The target is a bacterial DUF2442 domain-containing protein.

Target sequence: MILHVTDAKHLQDYQIWLKFNDDAEGVVDLSKELWGGMFEPLKDLSLFSQVKLDTELDTIVWPNGADLAPEFLHELLQQSQGTQHV

Starting antibody Fv, numbered sequentially along each chain: VH: QVQLVQSGAEVKKPGASVKVSCKASGYTKYQLVINWVRQATGQGLEWMGWINLNTDYTGYAQKFQGRVTMTRNTSISTAYMELSSLRSEDTAVYYCARENYLTSSGSFDYWGQGTTVTVSS VL: QSVLTQPPSVSAAPGQKVTISCSGSSSIDEDIRISWYQQLPGTAPKLLIYDNKRASSGIPDRFSGSKSGTSATLGITGLQTGDEADYYCGTWDSSLDSQNVFGGGTKLTVL

All structures and binding outcomes described here were computed rather than measured.

The first variant changed VH threonine 103 to leucine and VL serine 94 to arginine. Basically, the pair pushed predicted binding downward. VL Arg94 formed a salt bridge with target Glu40 but also sat near target Lys43, whose like charge may have offset the attraction. VH Leu103 found no stable contact, and neighbouring VH Ser104 lost its hydrogen bond to the backbone of target Glu33. The starting antibody remained the working design.

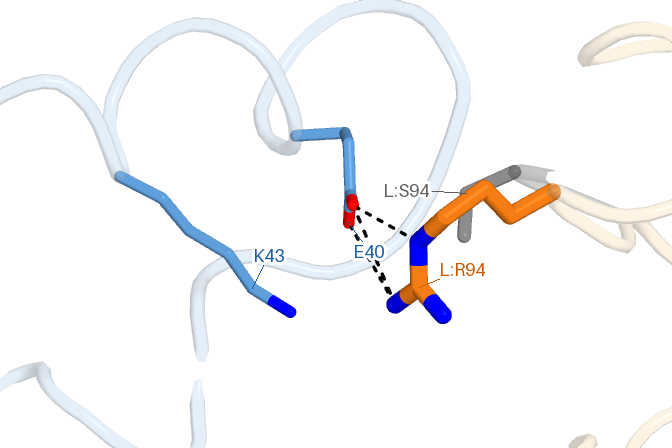
VL serine 94 to arginine beside target Glu40 and Lys43, with the old side chain gray, the new one orange and target residues blue. The close-ups each come from a single predicted structure, whose polar contacts are dashed; some don't hold up in repeat predictions, and the text doesn't count them.

The variant with VH tyrosine 30 to valine and VH tyrosine 57 to leucine showed greatly reduced predicted binding. VH Tyr30 had rested against target Leu57, Thr59, Ala69 and Pro70, VH Tyr57 against target Asn64, and both had hydrogen-bonded to the target's backbone. Smaller aliphatic side chains cannot make such bonds, but the complex could not be modelled reliably, so their contacts were unknown.

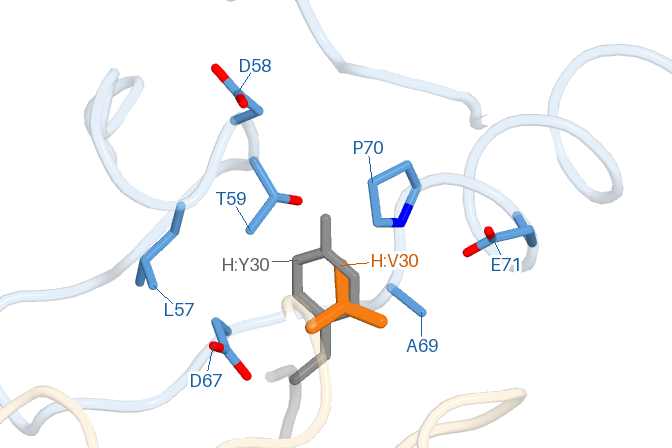
VH tyrosine 30 to valine, near target Leu57, Thr59, Ala69 and Pro70.

With VH glycine 106 to tyrosine and VL aspartate 31 to proline, the antibody was predicted to rank below the working design. The new tyrosine settled against target Trp35, but VL Pro31 made no lasting contact and VL Ile32 lost its hold on that same tryptophan. Proline restricts the backbone and may have reshaped CDR-L1, outweighing the added aromatic contact.

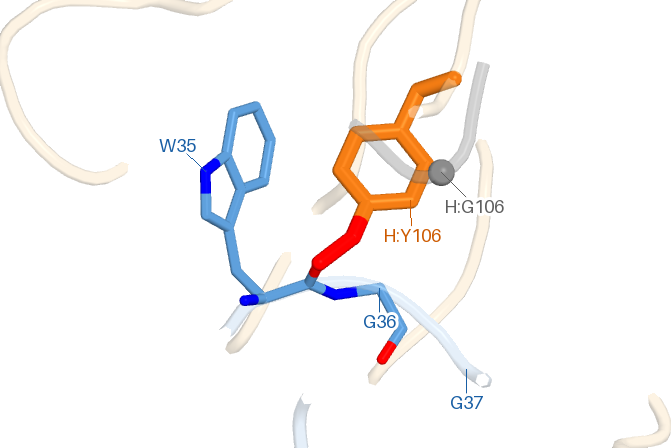
VH glycine 106 to tyrosine, near target Trp35, Gly36 and Gly37.

What happened to predicted binding with VL arginine 33 to tryptophan and VL tryptophan 92 to arginine was that it fell sharply. VL Arg33 had formed a salt bridge with target Glu33, while VL Trp92 had covered target Trp35, Gly36 and Gly37 and hydrogen-bonded to Glu40. No dependable bound structure emerged, suggesting that the charge and the flat ring could not trade places.

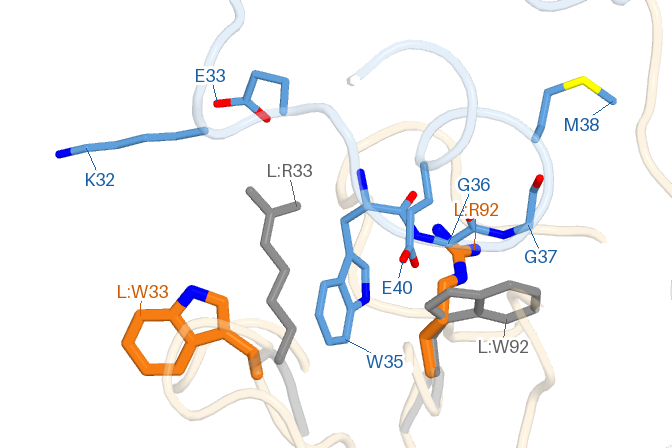
VL tryptophan 92 to arginine and arginine 33 to tryptophan, laid onto the working design's pose near target Glu33, Trp35 and Glu40.

Swapping VH tyrosine 30 to phenylalanine and VL threonine 91 to isoleucine was a large loss for predicted binding. Phenylalanine lacks the hydroxyl that probably linked VH Tyr30 to the backbone of target Leu57. VL Thr91 had only grazed target Trp35, though a bulkier residue there might have disturbed adjacent VL Trp92. The modelled complex was too uncertain to test either explanation.

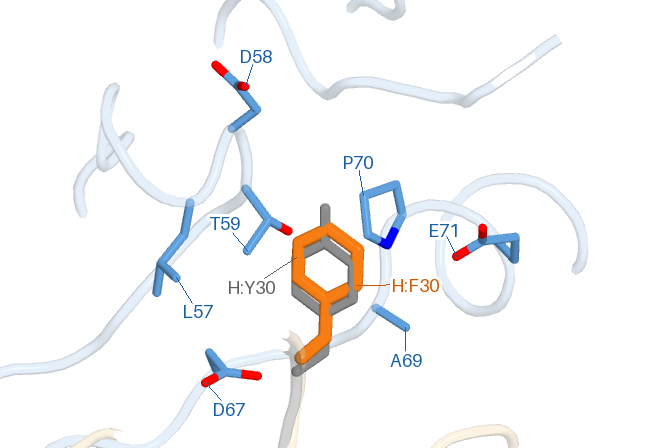
VH tyrosine 30 to phenylalanine, near target Leu57, Thr59 and Pro70.

Changing VH leucine 102 to tyrosine and VL aspartate 31 to valine pushed predicted binding far downward. Before and after, these positions only brushed target Phe72 and Trp35, respectively. The losses appeared in CDR-H1, where VH Tyr30 let go of target Leu57 and VH Gln31 of target Phe39. The effect may therefore have been indirect, through a shift in how the loops sat.

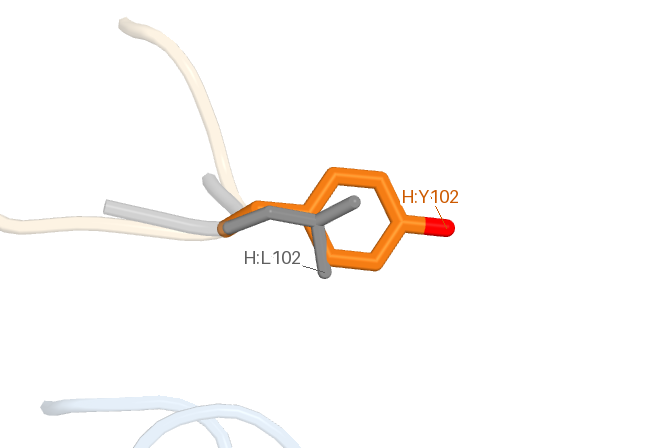
VH leucine 102 to tyrosine, with no target residue close enough to be drawn.

The variant with VH threonine 55 to serine and VH glycine 106 to serine showed improved predicted binding. VH Ser55 sat more loosely against target Gly65 than threonine had, and VH position 106 traded a faint contact with target Trp35 for one with Gly36. Neither change explained much, but elsewhere VL Ser98 gained a hydrogen bond to target Glu40, which may have helped. Both swaps entered the working design.

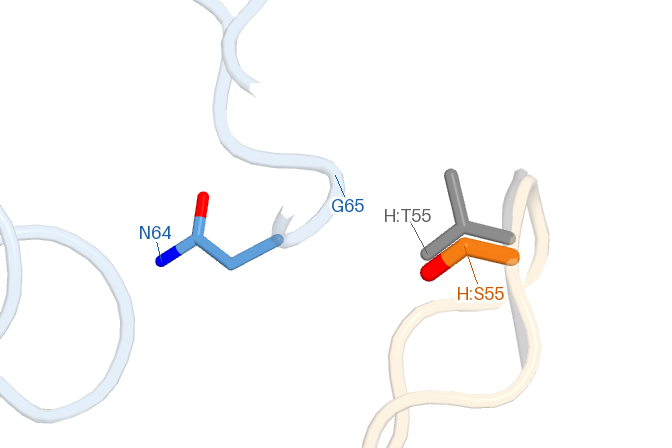
VH threonine 55 to serine, near target Asn64 and Gly65.

With VH asparagine 52 to tyrosine and VH serine 105 to threonine, the antibody was expected to bind less well than the working design. VH Tyr52 kept the contacts with target Met38 and Gly65 and added Ala66. However, VH Thr105 drew back from target Trp35, and the bond between VL Ser98 and target Glu40 disappeared. Wider contact at one site apparently did not make up for loosening at others.

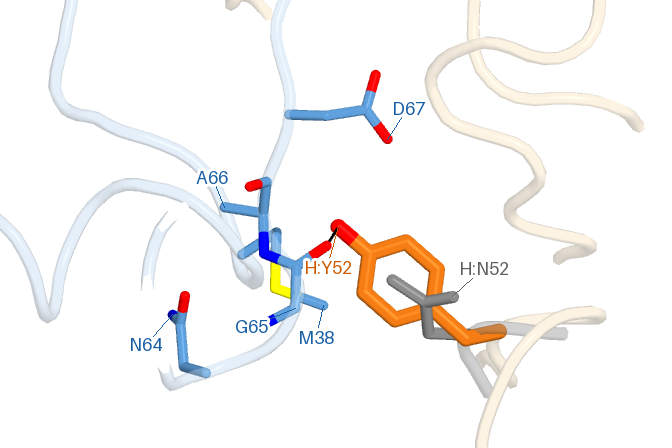
VH asparagine 52 to tyrosine, near target Met38, Gly65 and Ala66.

With VH serine 104 to alanine and VL tryptophan 92 to tyrosine, predicted binding went down. Both replacements lay against the same target residues as before, but VH Ala104 lost the hydrogen bonds to target Glu33, and VL Tyr92 the one to target Glu40. VL Ser98 also lost its bond to that Glu40. Leaving these glutamates with fewer polar partners was a plausible cost.

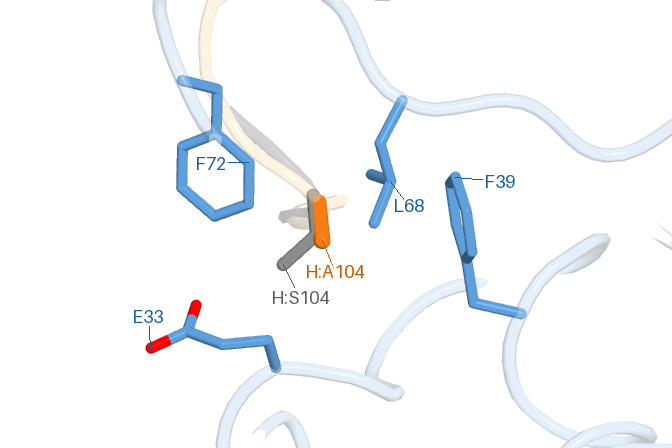
VH serine 104 to alanine, near target Glu33, Phe39 and Phe72.

Swapping VH asparagine 52 to arginine and VL arginine 33 to asparagine was a heavy loss for modelled binding. VH Arg52 kept the old contacts and added a salt bridge to target Asp67. The shorter VL Asn33, however, gave up the salt bridge to target Glu33, the backbone bond to Lys32 and the contact with Trp35. That made the VL swap the likelier cause, although it was not tested alone.

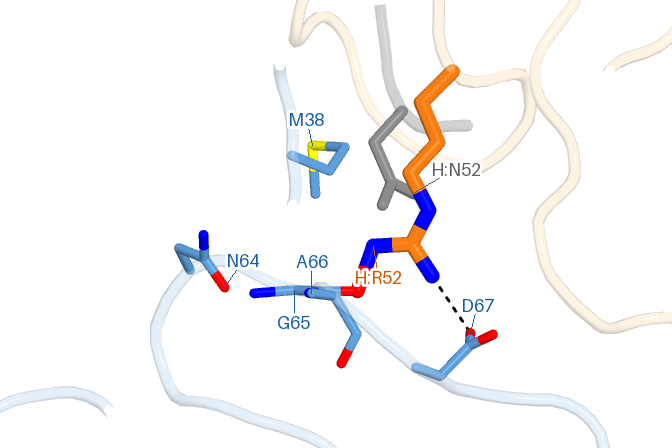
VH asparagine 52 to arginine, near target Met38, Gly65 and Asp67.

Basically, VH threonine 103 to glutamate with VL tryptophan 92 to leucine pushed predicted binding steeply downward. VH position 103 stayed at the fringe of target Phe72. VL Leu92 still reached target Gly36 and Glu40, but lost Trp35, Gly37 and the hydrogen bond to Glu40. Glycines leave their backbone exposed, and a broad indole ring probably covered that stretch better than a branched side chain could.

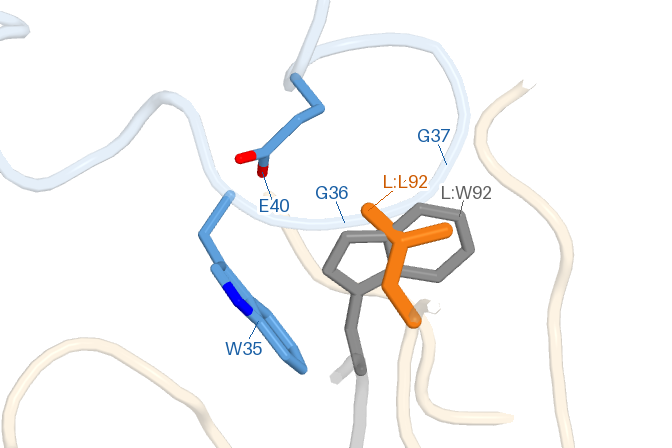
VL tryptophan 92 to leucine, near target Trp35, Gly36, Gly37 and Glu40.

The variant with VH glutamine 31 to arginine and VH asparagine 52 to aspartate showed stronger predicted binding. VH Arg31 preserved the contacts with target Phe39 and Asp67, and added a salt bridge to Asp67 and a hydrogen bond to its backbone. VH Asp52 stayed against target Met38 but lost the bond to Gly65. The new charge pair may have outweighed that loss, as may another that formed between VL Lys53 and target Glu75. Both swaps were carried forward.

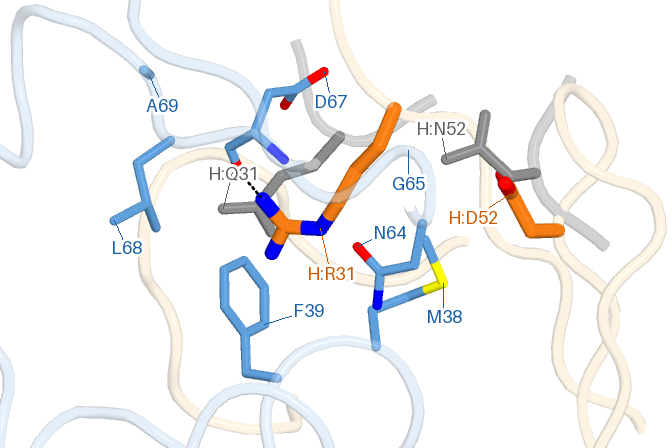
VH glutamine 31 to arginine and asparagine 52 to aspartate, near target Met38, Phe39, Gly65 and Asp67.

With VH tyrosine 30 to histidine and VH asparagine 54 to lysine, the antibody was predicted to rank above the working design. VH Tyr30, which had already lost its bond to target Leu57, had been resting on target Thr59, Asp67 and Pro70. Histidine made only glancing contacts, and VH position 54 had no stable partner before or after. Meanwhile VH Tyr101 gained contact with target Leu68 and a hydrogen bond to Asp67, perhaps because the smaller ring left room. Lysine may also have suited the acidic target from a distance. Both swaps were kept.

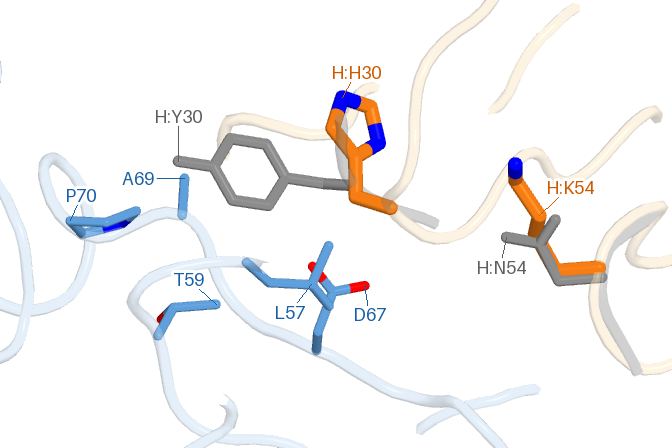
VH tyrosine 30 to histidine and asparagine 54 to lysine, with target Leu57, Thr59, Asp67 and Pro70.

What happened to predicted binding with VH serine 104 to glycine and VL isoleucine 32 to tryptophan was that it stayed roughly put. VH Gly104 lost the backbone bond to target Glu33 and the close fit against Phe39 and Phe72, while VL Trp32 only skimmed target Trp35. In possible compensation, VL Asp31 and Arg33 gained polar contacts with target Lys32. Neither swap was kept.

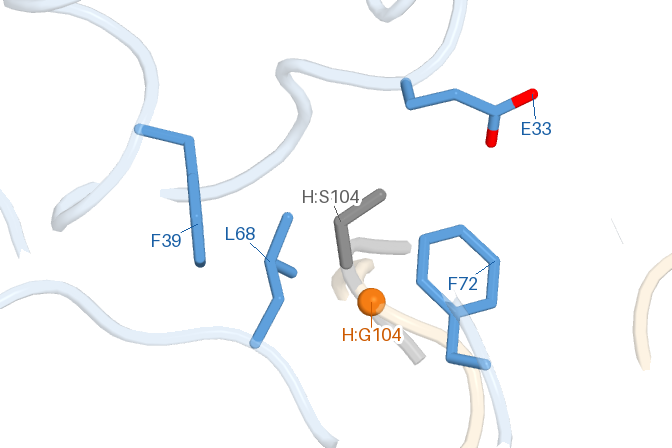
VH serine 104 to glycine, near target Glu33, Phe39, Leu68 and Phe72.

Swapping VL isoleucine 32 to valine and VL serine 94 to leucine was a loss for predicted binding. Valine maintained the contact with target Trp35, and leucine met that ring more closely than serine had, so the contacts did not explain the result. A nonpolar group may have been unwelcome near target Glu40 and Lys43.

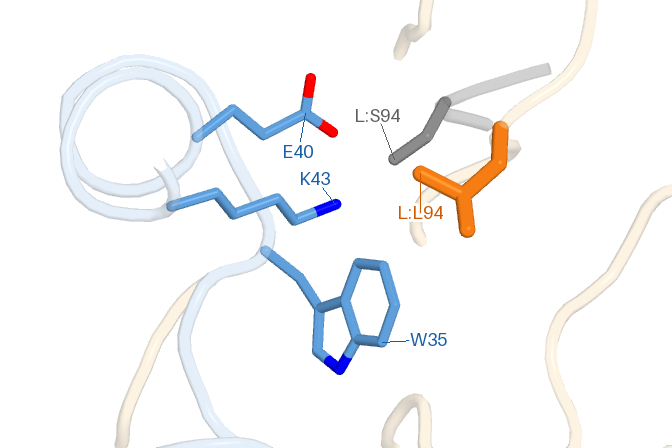
VL serine 94 to leucine, near target Trp35, Glu40 and Lys43.

Changing VH aspartate 52 to methionine and VL aspartate 31 to tryptophan pushed computed binding downward. VH Met52 touched target Gly65 as well as Met38, and VL Trp31 stayed against target Lys32, while VL Asp29 lost contact with target Trp35. The contacts gave no clear reason, though removing a negative charge beside the target's lysine may have mattered.

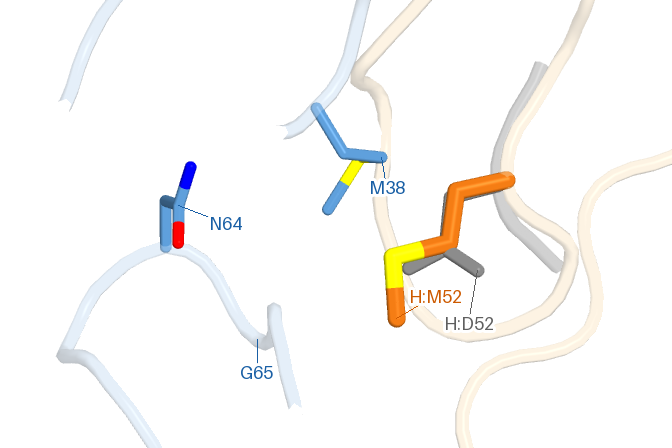
VH aspartate 52 to methionine, near target Met38, Asn64 and Gly65.

The variant with VH aspartate 52 to glycine and VH serine 104 to threonine showed reduced predicted binding. Threonine retained a hydroxyl and reproduced serine's contacts with target Glu33, Phe39 and Phe72. Glycine, having no side chain, hardly reached target Met38, and VL Asp31 slipped off target Lys32. Either loss could have contributed.

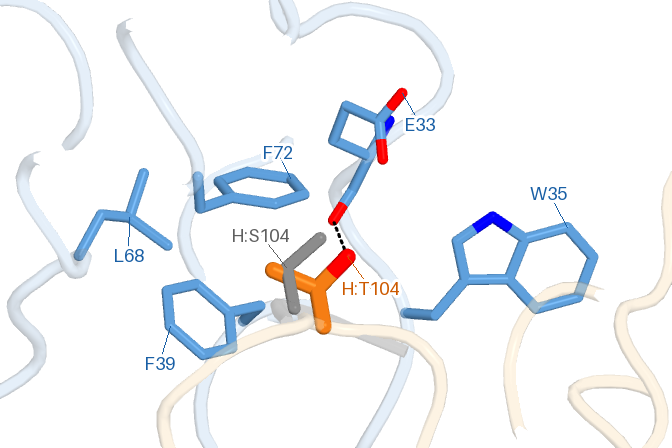
VH serine 104 to threonine, near target Glu33, Trp35, Phe39 and Phe72.

The best design overall carried VH His30, Arg31, Asp52, Lys54, Ser55 and Ser106, with VL unchanged, and was predicted to bind far better than the starting antibody, through a confidently modelled interface.

Final sequence: VH: QVQLVQSGAEVKKPGASVKVSCKASGYTKHRLVINWVRQATGQGLEWMGWIDLKSDYTGYAQKFQGRVTMTRNTSISTAYMELSSLRSEDTAVYYCARENYLTSSSSFDYWGQGTTVTVSS VL: QSVLTQPPSVSAAPGQKVTISCSGSSSIDEDIRISWYQQLPGTAPKLLIYDNKRASSGIPDRFSGSKSGTSATLGITGLQTGDEADYYCGTWDSSLDSQNVFGGGTKLTVL

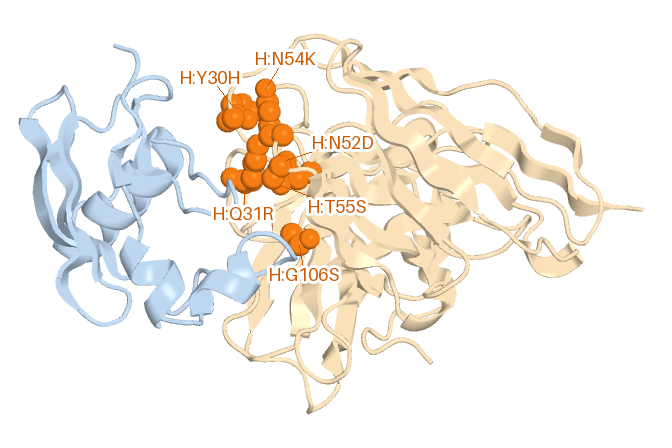
The whole final complex, with the target pale blue, the antibody pale orange and side chains that differ from the start as orange spheres.

Because the swaps came in pairs, each position's preference remained an inference. The predictions favored positive charges and hydrogen-bond donors facing the target's acidic residues: VH Arg31 and Tyr101 at target Asp67, VL Arg33 at target Glu33, VH Lys29 at target Glu56, VL Lys53 at target Glu75 and VL Ser98 at target Glu40. They also favored broad aromatic rings over the target's stretch from Trp35 to Met38, supplied by VL Trp92 and VH Trp50. Small polar side chains suited VH positions 52, 55, 104 and 106, although glycine at 104 was tolerated in one pairing.

The predictions argued against replacing VL Trp92 or Arg33, adding bulk at VH 52 or VL 94, and exchanging VL Asp31 for a nonpolar residue. At VH 30, they favored a polar ring, histidine or tyrosine, over valine or phenylalanine. Extra hydrophobic contact seldom raised predicted binding, whereas each improvement came with new hydrogen bonds or salt bridges to the target's acidic residues.